User: The target is an HTH arsR-type domain-containing protein from unclassified Candidatus Omnitrophota, possibly just one domain of it: MEESCINFFRALSDITRQEILELLAEHERCVNELCREFENMTQPTISHHLQILKRCDLVRTHRKGKMIYYSINKKVLRNGFEGFIARFDIEILE

The starting design is a 94-residue minibinder: QEEEVFEELKGLSKEERQEAILEIFRFMIRIAFILFIAALNSDEDGKEEAREFFKITKKLLKRFAKRHGVENFEEFFEEFEEAFKEALEEVESQ

In silico complex, binder last:
Amino acid sequence: MEESCINFFRALSDITRQEILELLAEHERCVNELCREFENMTQPTISHHLQILKRCDLVRTHRKGKMIYYSINKKVLRNGFEGFIARFDIEILE
Amino acid sequence: QEEEVFEELKGLSKEERQEAILEIFRFMIRIAFILFIAALNSDEDGKEEAREFFKITKKLLKRFAKRHGVENFEEFFEEFEEAFKEALEEVESQ
Repeated sequence: MEESCINFFRALSDITRQEILELLAEHERCVNELCREFENMTQPTISHHLQILKRCDLVRTHRKGKMIYYSINKKVLRNGFEGFIARFDIEILE
Repeated sequence: QEEEVFEELKGLSKEERQEAILEIFRFMIRIAFILFIAALNSDEDGKEEAREFFKITKKLLKRFAKRHGVENFEEFFEEFEEAFKEALEEVESQ
């Protein structure tokens, strides 16, 4: 457990990934729909961010024909948030 | 890596620690907001879940700021509390 460091903070410290999660919190979206919300972003860039989030289990995928839709994994995000606060309080307050 | 972040906080000067604490505080508020949006858009009692989550999170963040000497807490918290209230009002107007 020496590398028990969760990547929660690093995965979410990027403002683009925060914006992606905010959009997915409203409803699931595919890459094309996400790109439309980010006028300055290409599909490969958005897809890269989504892969990072998926590797951390912060988003789930749902196949719908040829399209892949991403949705926020609320349970994982909430658990990571609560765990981060709890550990940070203990490390700092003590 | 997570432990590395906490160890860095322990070794920092008071001023550097305050900056890092504010960055972490801002991060926690942003993630709380994303979870709040996700709760608002849930199928079951999302509005009440979101209100309860906001109340609990506000208390935790206030305690965090007081215990860690966040000098700009009121100003900082005002910005983020306004964002929470705006999102809640949008849902209530539906």

Where do they meet?

Reply: The binder's second helix lies across target Phe8, Phe9, Leu12, Leu77, Phe81 and Phe84, beside polar Gln18, Glu22 and Glu26. Its first and third helices reach target Arg78, Arg87, Phe88 and the tail. All structures and binding effects here are computed, not measured, and may be mistaken.

User: With that design as the parent sequence, would Lys10His + Met28Arg + Thr57Val + His68Asp count as affinity maturation?

Reply: No, predicted affinity erodes sharply, and the mutant has no reliable placement. In the parent, binder Met28 rests against target Phe84 and Ile85, while Thr57 and His68 also meet hydrophobic residues. Burying arginine's charge at 28 is a plausible cause, though it isn't isolated.

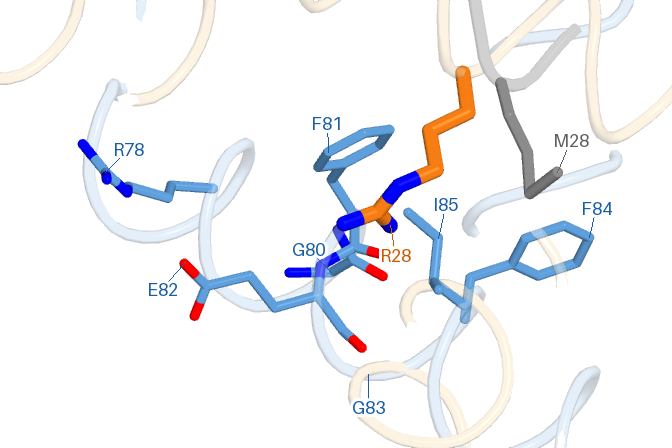
Met28Arg overlaid on the parent's pose near target Phe81, Phe84 and Ile85, with the old side chain gray, the new one orange and target residues blue. Only one of the repeated predictions is pictured each time, with dashes for its possible hydrogen bonds; the text goes by what most predictions agree on, which may be fewer bonds.

User: Does Asn41Leu + Arg67Gln show enhanced affinity over the parent?

Reply: No, predicted affinity is greatly diminished. Binder Asn41 touches target Glu26, and Arg67 touches target Leu93. The mutant's position is uncertain, and these peripheral contacts don't explain so large a drop.

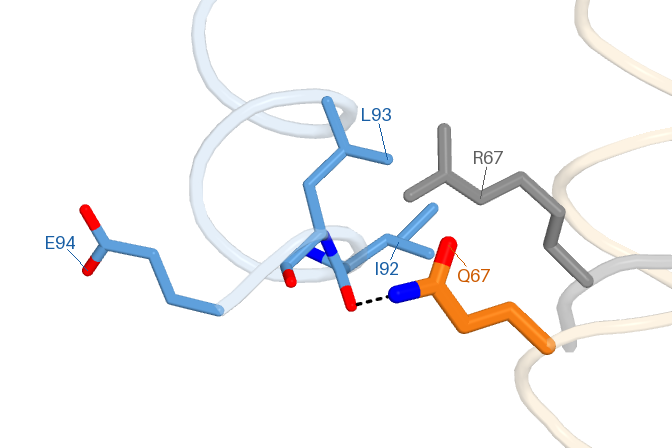
Arg67Gln beside target Ile92, Leu93 and Glu94.

User: True or false: Glu2Arg + Phe6Tyr + Ile34Gln + Phe64Ile weakens binding.

Reply: True, it is predicted to be far weaker, with no trustworthy pose. Binder Glu2 loses the charge that pairs with target Arg87, and Phe6 and Phe64 both change beside target Phe88. Binder Ile34, lying against target Gln18, Leu21 and Glu22, turns polar, which may spoil close packing.

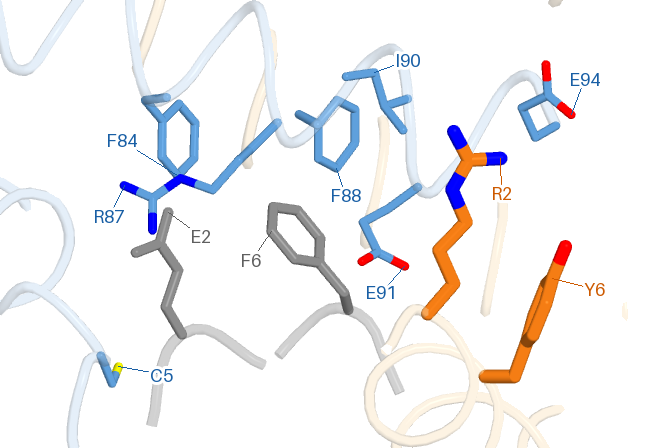
Glu2Arg and Phe6Tyr overlaid on the parent's pose near target Arg87, Phe88 and Glu91.

User: Does Glu2Asp + Glu3Phe + Lys10Arg + Met28Lys favour binding or disfavour it?

Reply: It strongly disfavours predicted binding, leaving the complex ill defined. Binder Glu3 and Lys10 have no lasting target partners, and Asp2 preserves the negative charge. Suspicion falls on binder Lys28, another charge facing target Phe84 and Ile85.

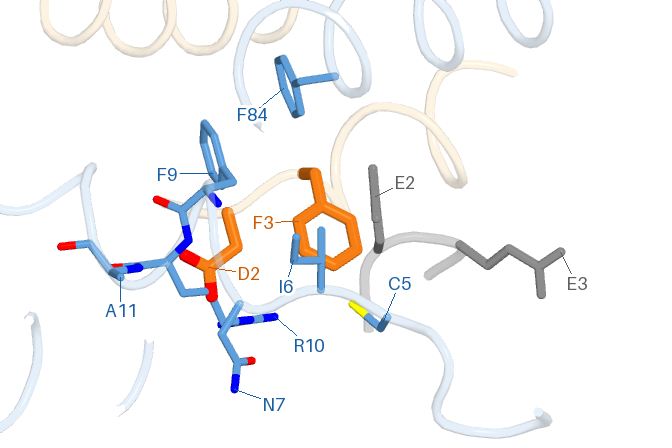
Glu2Asp and Glu3Phe overlaid on the parent's pose near target Cys5, Ile6 and Phe84.

User: Is Arg30Tyr + Glu49Tyr tolerated without loss of affinity?

Reply: No, much of the predicted affinity is lost, along with any dependable pose. Binder Arg30 forms a salt bridge with target Glu22, and binder Glu49 with target Arg78. Tyrosine can replace neither charge, although its bulky ring could also be the trouble.

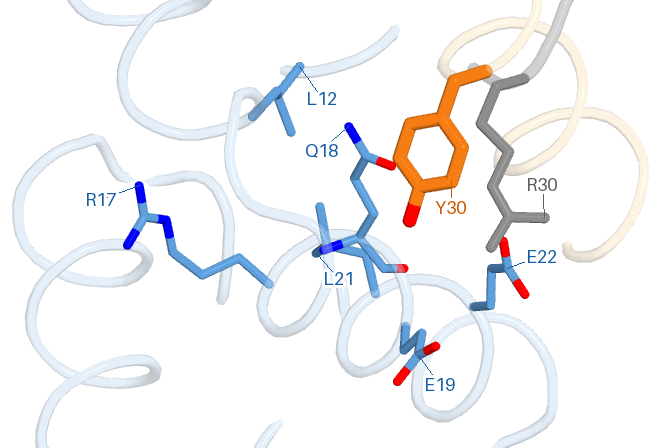
Arg30Tyr beside target Gln18, Leu21 and Glu22.

User: Sort Arg17Phe + Ile24Thr + Ala32Ile + Ile34Val: stronger binder, weaker binder, or no change?

Reply: A much weaker binder in the prediction, with no settled position. Binder Ile24 normally covers target Phe84 and Phe88, and Ala32 sits against target Phe81. Shrinking binder positions 24 and 34 while enlarging 32 could leave gaps in some places and crowding in another.

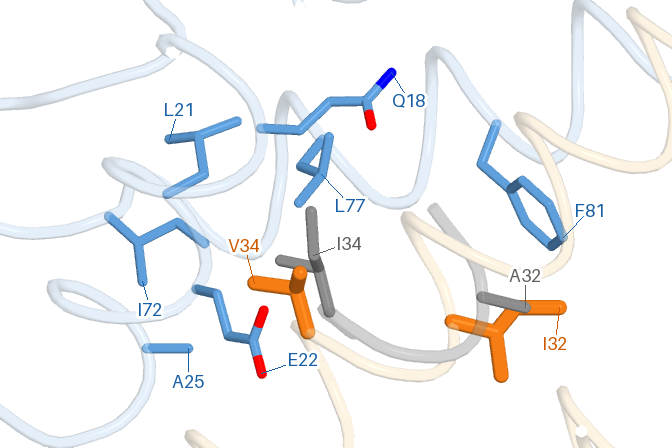
Ile34Val and Ala32Ile overlaid on the parent's pose near target Leu21, Glu22 and Phe81.

User: Would Phe6Ile + Lys10Phe + Met28Pro + Asn41His mature affinity?

Reply: No, predicted affinity falls. Binder Ile6 gives up phenylalanine's contacts with target Arg87, Phe88 and Glu91. Binder Pro28 touches target Phe81 and Phe84 but no longer Ile85, and proline may strain the helix. Binder His41 still meets target Glu26.

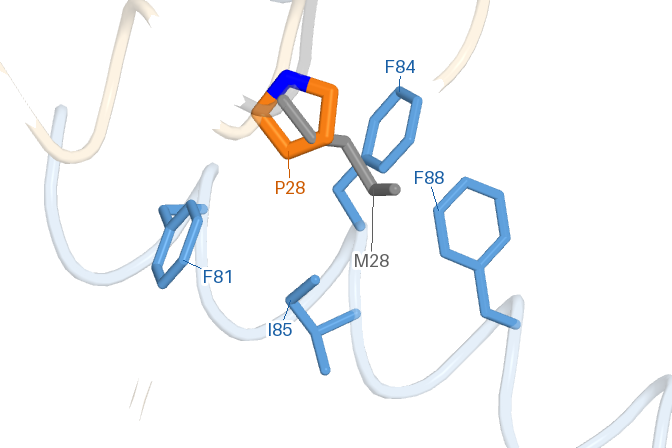
Met28Pro beside target Phe81, Phe84 and Ile85.

User: Is affinity enhanced in the Glu3Asp + Ala32Pro mutant?

Reply: No, it is expected to be severely diminished, and the docking is unreliable. Binder Glu3 has no regular partner, whereas Ala32 lies mid-helix against target Phe81. Proline lacks the backbone hydrogen a helix needs, making it the likelier culprit.

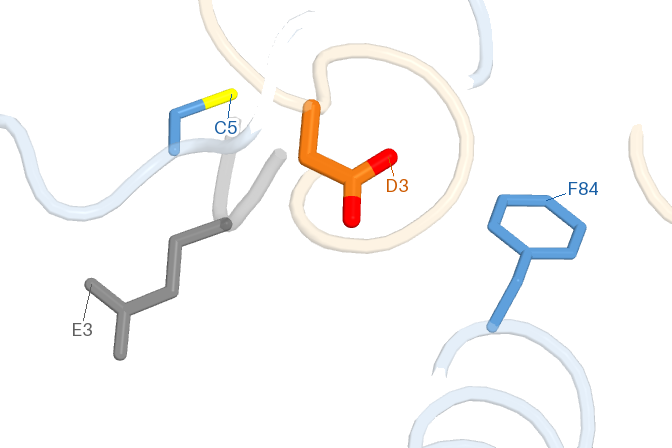
Glu3Asp overlaid on the parent's pose near target Cys5 and Phe84.

User: True or false: Met28Leu + Phe33Tyr makes a weaker binder.

Reply: False, predicted binding is stronger, and this mutant becomes the parent sequence. Binder Leu28 keeps methionine's contacts with target Phe84 and Ile85 and adds Phe81, suggesting that its branched side chain fits this patch well. Binder Tyr33 lies against target Glu22 as phenylalanine does. Elsewhere, binder Val5 reaches target Phe9, and Phe6 reaches target Phe84. Either replacement could contribute.

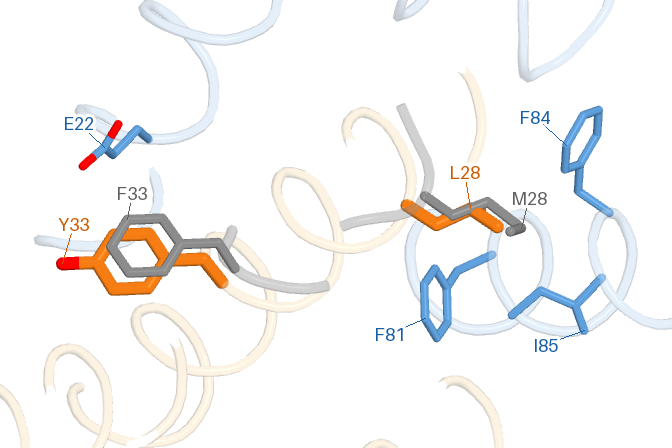
Met28Leu and Phe33Tyr with target Glu22, Phe81, Phe84 and Ile85.

User: Which way does Val5Tyr + Phe6His + Ile37Leu + Leu61Ala push binding?

Reply: Heavily against it, by prediction. Binder Tyr5 loses target Phe9, and His6 loses the whole patch around target Phe88, so the first helix seems to let go. Binder Ala61 no longer reaches target Phe81, while Leu37 shifts from target Ala25 and Glu26 to Glu22.

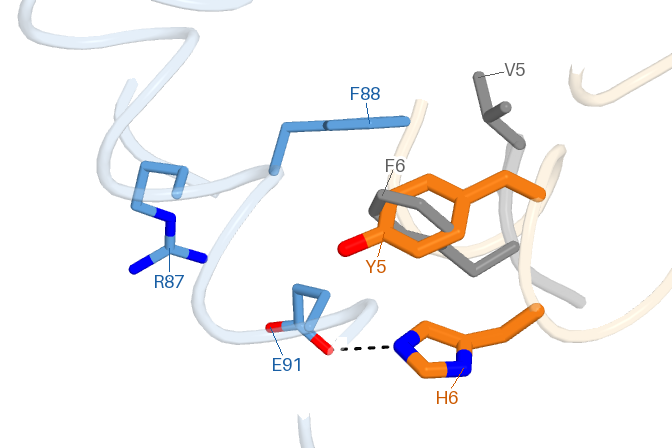
Phe6His and Val5Tyr near target Arg87, Phe88 and Glu91, with the parent overlaid on the new pose.

User: Can the binder tolerate Leu9Glu + Ala39Ser without losing affinity?

Reply: No, modelled affinity drops. Binder Leu9 contacts target Phe88 and Ile92, but glutamate engages neither, and neighbouring binder residues Val5 and Phe6 lose contacts too. Binder position 39 only grazes target Lys74 either way, which points toward the new charge at 9.

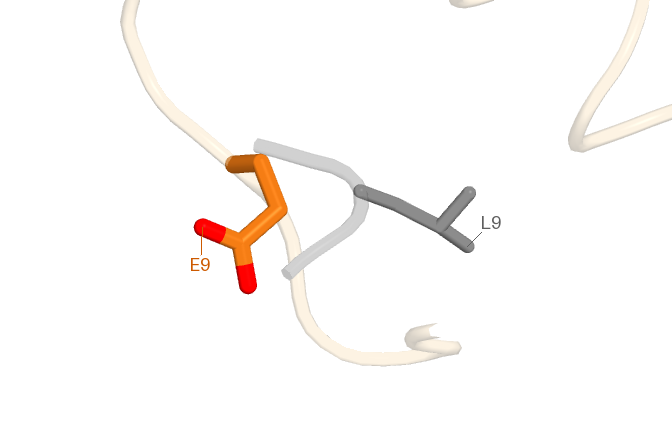
Leu9Glu with the parent overlaid on the new pose and no target residue near enough to draw.

User: Where does Glu2Gln + Phe64Ile belong: stronger, weaker or unchanged?

Reply: About unchanged in predicted binding, so the parent stays. Binder position 2 trades target Asn7 for Ile6. Binder Ile64 keeps target Phe88 and adds Asp89, so an aromatic ring seems unnecessary there.

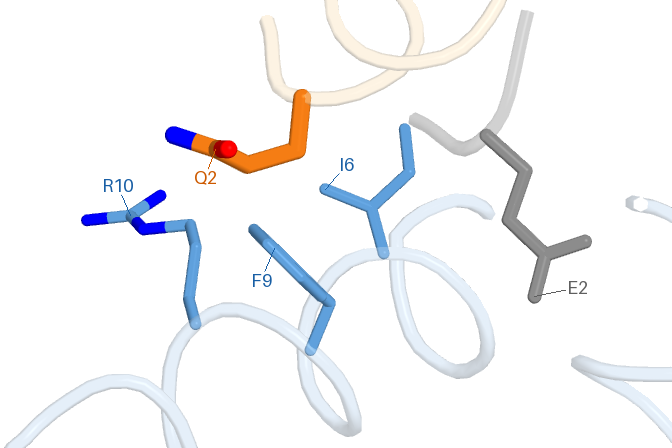
Glu2Gln near target Ile6, Phe9 and Arg10, with the parent overlaid on the new pose.

User: Would Asn41Tyr + Glu49Gln + Ile56Glu + Phe64Leu be an affinity-maturing change?

Reply: Yes, predicted affinity improves, and this becomes the parent sequence. Binder Tyr41 keeps target Glu26, perhaps offering it more surface, and Leu64 touches target Asp89 as well as Phe88. Binder Gln49 gives up a salt bridge, which in the outgoing parent is with target Lys74, and Glu56 drops a faint contact with target Arg78. Elsewhere, binder Phe25 gains target Phe88 and Ile34 gains target Leu77, while Leu9 disengages. No single replacement can take the credit.

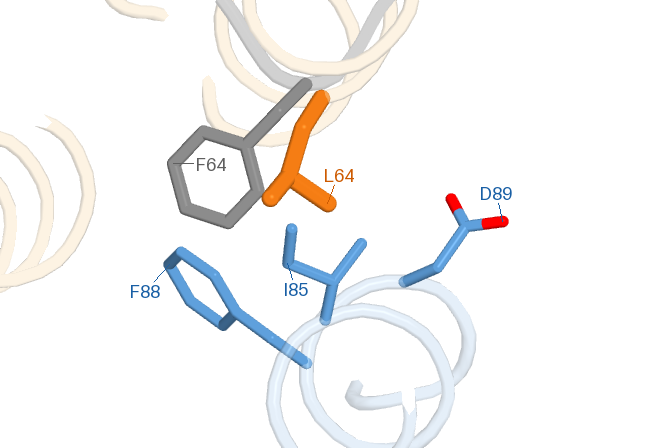
Phe64Leu beside target Ile85, Phe88 and Asp89.

User: Does Val5Ile + Arg17Glu + Leu35Met + Leu64Gln enhance affinity over this parent?

Reply: No, computed affinity is diminished. Binder Met35 preserves leucine's contacts with target Leu77, Arg78 and Phe81. However, binder Ile5 loses target Phe9, and Gln64 leaves target Phe88 and Asp89 for Ile85. A polar amide may cover that aromatic ring poorly.

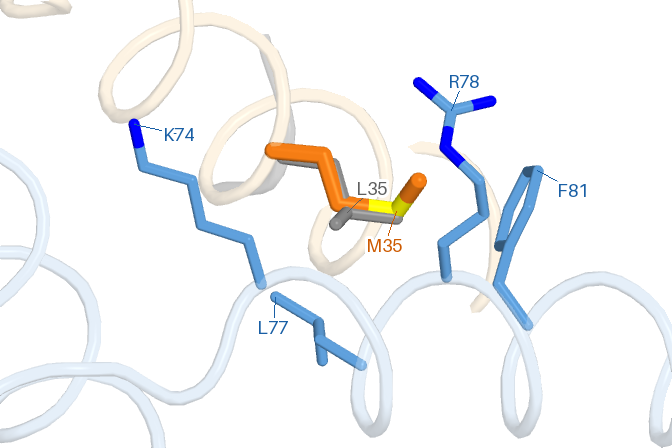
Leu35Met among target Lys74, Leu77, Arg78 and Phe81.

User: True or false: Glu8Met + Phe27Glu + Phe53Val + Arg67Ile weakens the interaction.

Reply: True, it is modelled as much weaker. Binder Phe27 nestles among target Phe8, Phe9 and Leu12; glutamate keeps only Phe9, and its new hydrogen bond to target Gln18 probably cannot compensate. Binder Val53 loses target Phe81, and Ile67 forfeits the parent's salt bridge with target Asp89.

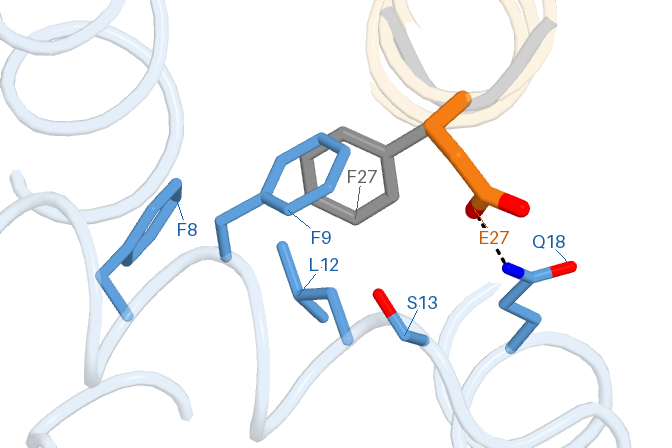
Phe27Glu among target Phe8, Phe9, Leu12 and Gln18.

User: Is binding favoured or disfavoured by Leu9Lys + Leu28Ala + Tyr33Met + Tyr41Lys?

Reply: Strongly disfavoured, the prediction says. Binder Leu28 now spans target Phe81, Phe84, Ile85 and Phe88, whereas alanine merely brushes Phe81 and Ile85, probably leaving a cavity. Binder Met33 loses target Glu22, and Lys41 stays beside target Glu26 without forming a salt bridge.

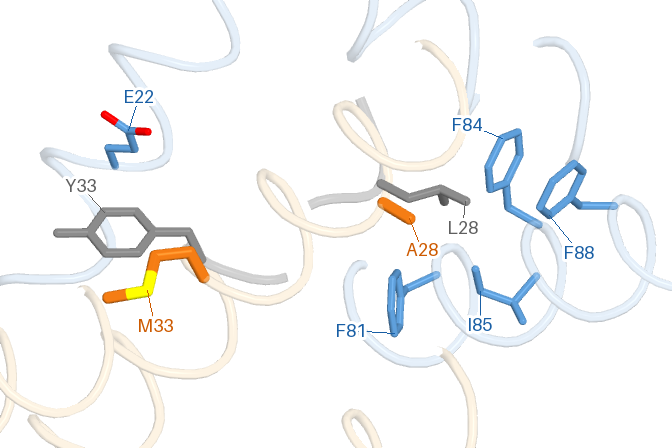
Leu28Ala and Tyr33Met with target Glu22, Phe81, Phe84 and Ile85.

User: Does affinity hold up under Phe25Met + Leu28Met + Ala32Asn + Tyr33Trp?

Reply: No, the predicted loss is large. Binder Met28 retains leucine's partners, and Trp33 even hydrogen-bonds to target Glu22. But binder Met25 loses target Phe88, while Asn32, Phe53 and Thr57 all draw away from target Phe81. Asparagine may be too large and polar for that spot.

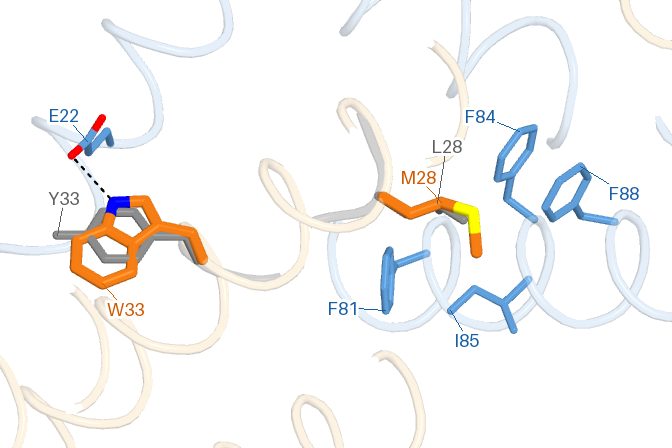
Leu28Met and Tyr33Trp with target Glu22, Phe81, Phe84 and Phe88.

User: Sort Glu2Asp + Glu3Asn + Arg30His + His68Arg: stronger, weaker or no change?

Reply: No real change is predicted, and the parent stays. Binder Asp2 moves from target Arg87 to Ile6, and Asn3 swaps a salt bridge with target Arg87 for a hydrogen bond. Binder His30 loses the bridge to target Glu22 but hydrogen-bonds to target Gln18. Binder Arg68 extends histidine's backbone hydrogen bonding from target Phe88 to Asp89 and Glu91. These polar exchanges may cancel out.

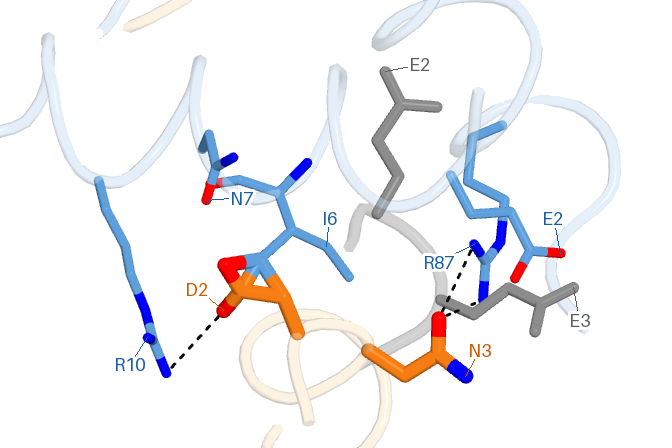
Glu2Asp and Glu3Asn near target Ile6, Arg10 and Arg87, with the parent overlaid on the new pose.

User: Which design comes out best overall?

Reply: The one carrying Met28Leu + Phe33Tyr + Asn41Tyr + Glu49Gln + Ile56Glu + Phe64Leu. It is predicted to bind far better than the start, with a confidently modelled interface: QEEEVFEELKGLSKEERQEAILEIFRFLIRIAYILFIAALYSDEDGKEQAREFFKETKKLLKRLAKRHGVENFEEFFEEFEEAFKEALEEVESQ

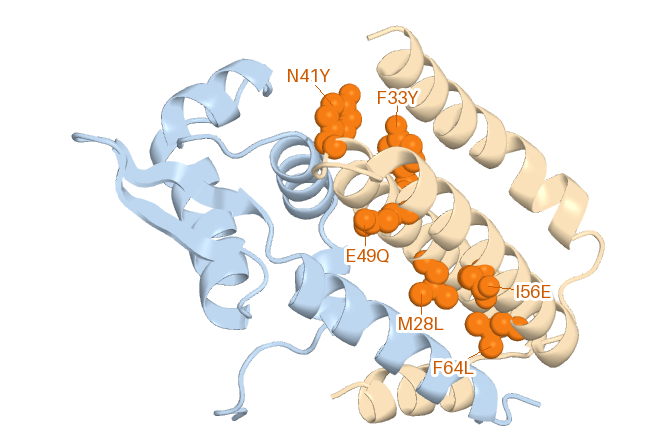
The whole final complex, with the target pale blue, the binder pale orange and side chains that differ from the start as orange spheres.

User: What does this target want from a binder?

Reply: The predictions favour hydrophobic coverage centred on the binder's second helix, though combined replacements make individual preferences inferences. Binder Phe27 and Ile31 cover the patch around target Leu12, with Ile34 and Leu35 against target Leu77. Target Phe81, Phe84, Ile85 and Phe88 appear to want a substantial nonpolar residue at binder position 28, leucine in the best design, and a small alanine at 32. Binder Phe6, Ile24, Phe25, Phe53 and a hydrophobic residue at 64 complete that cover.

At the rim, the favoured design sets Tyr33 and Tyr41 against target Glu22 and Glu26, and pairs Arg67 with target Asp89. Binder positions 2, 3, 30 and 68 accept some polar alternatives, and the salt bridge from 49 appears dispensable.

The predictions argue against charges at binder positions 9, 27 and 28, proline within the second helix, shrinking 28 or enlarging 32, and trading hydrophobic packing for a hydrogen bond.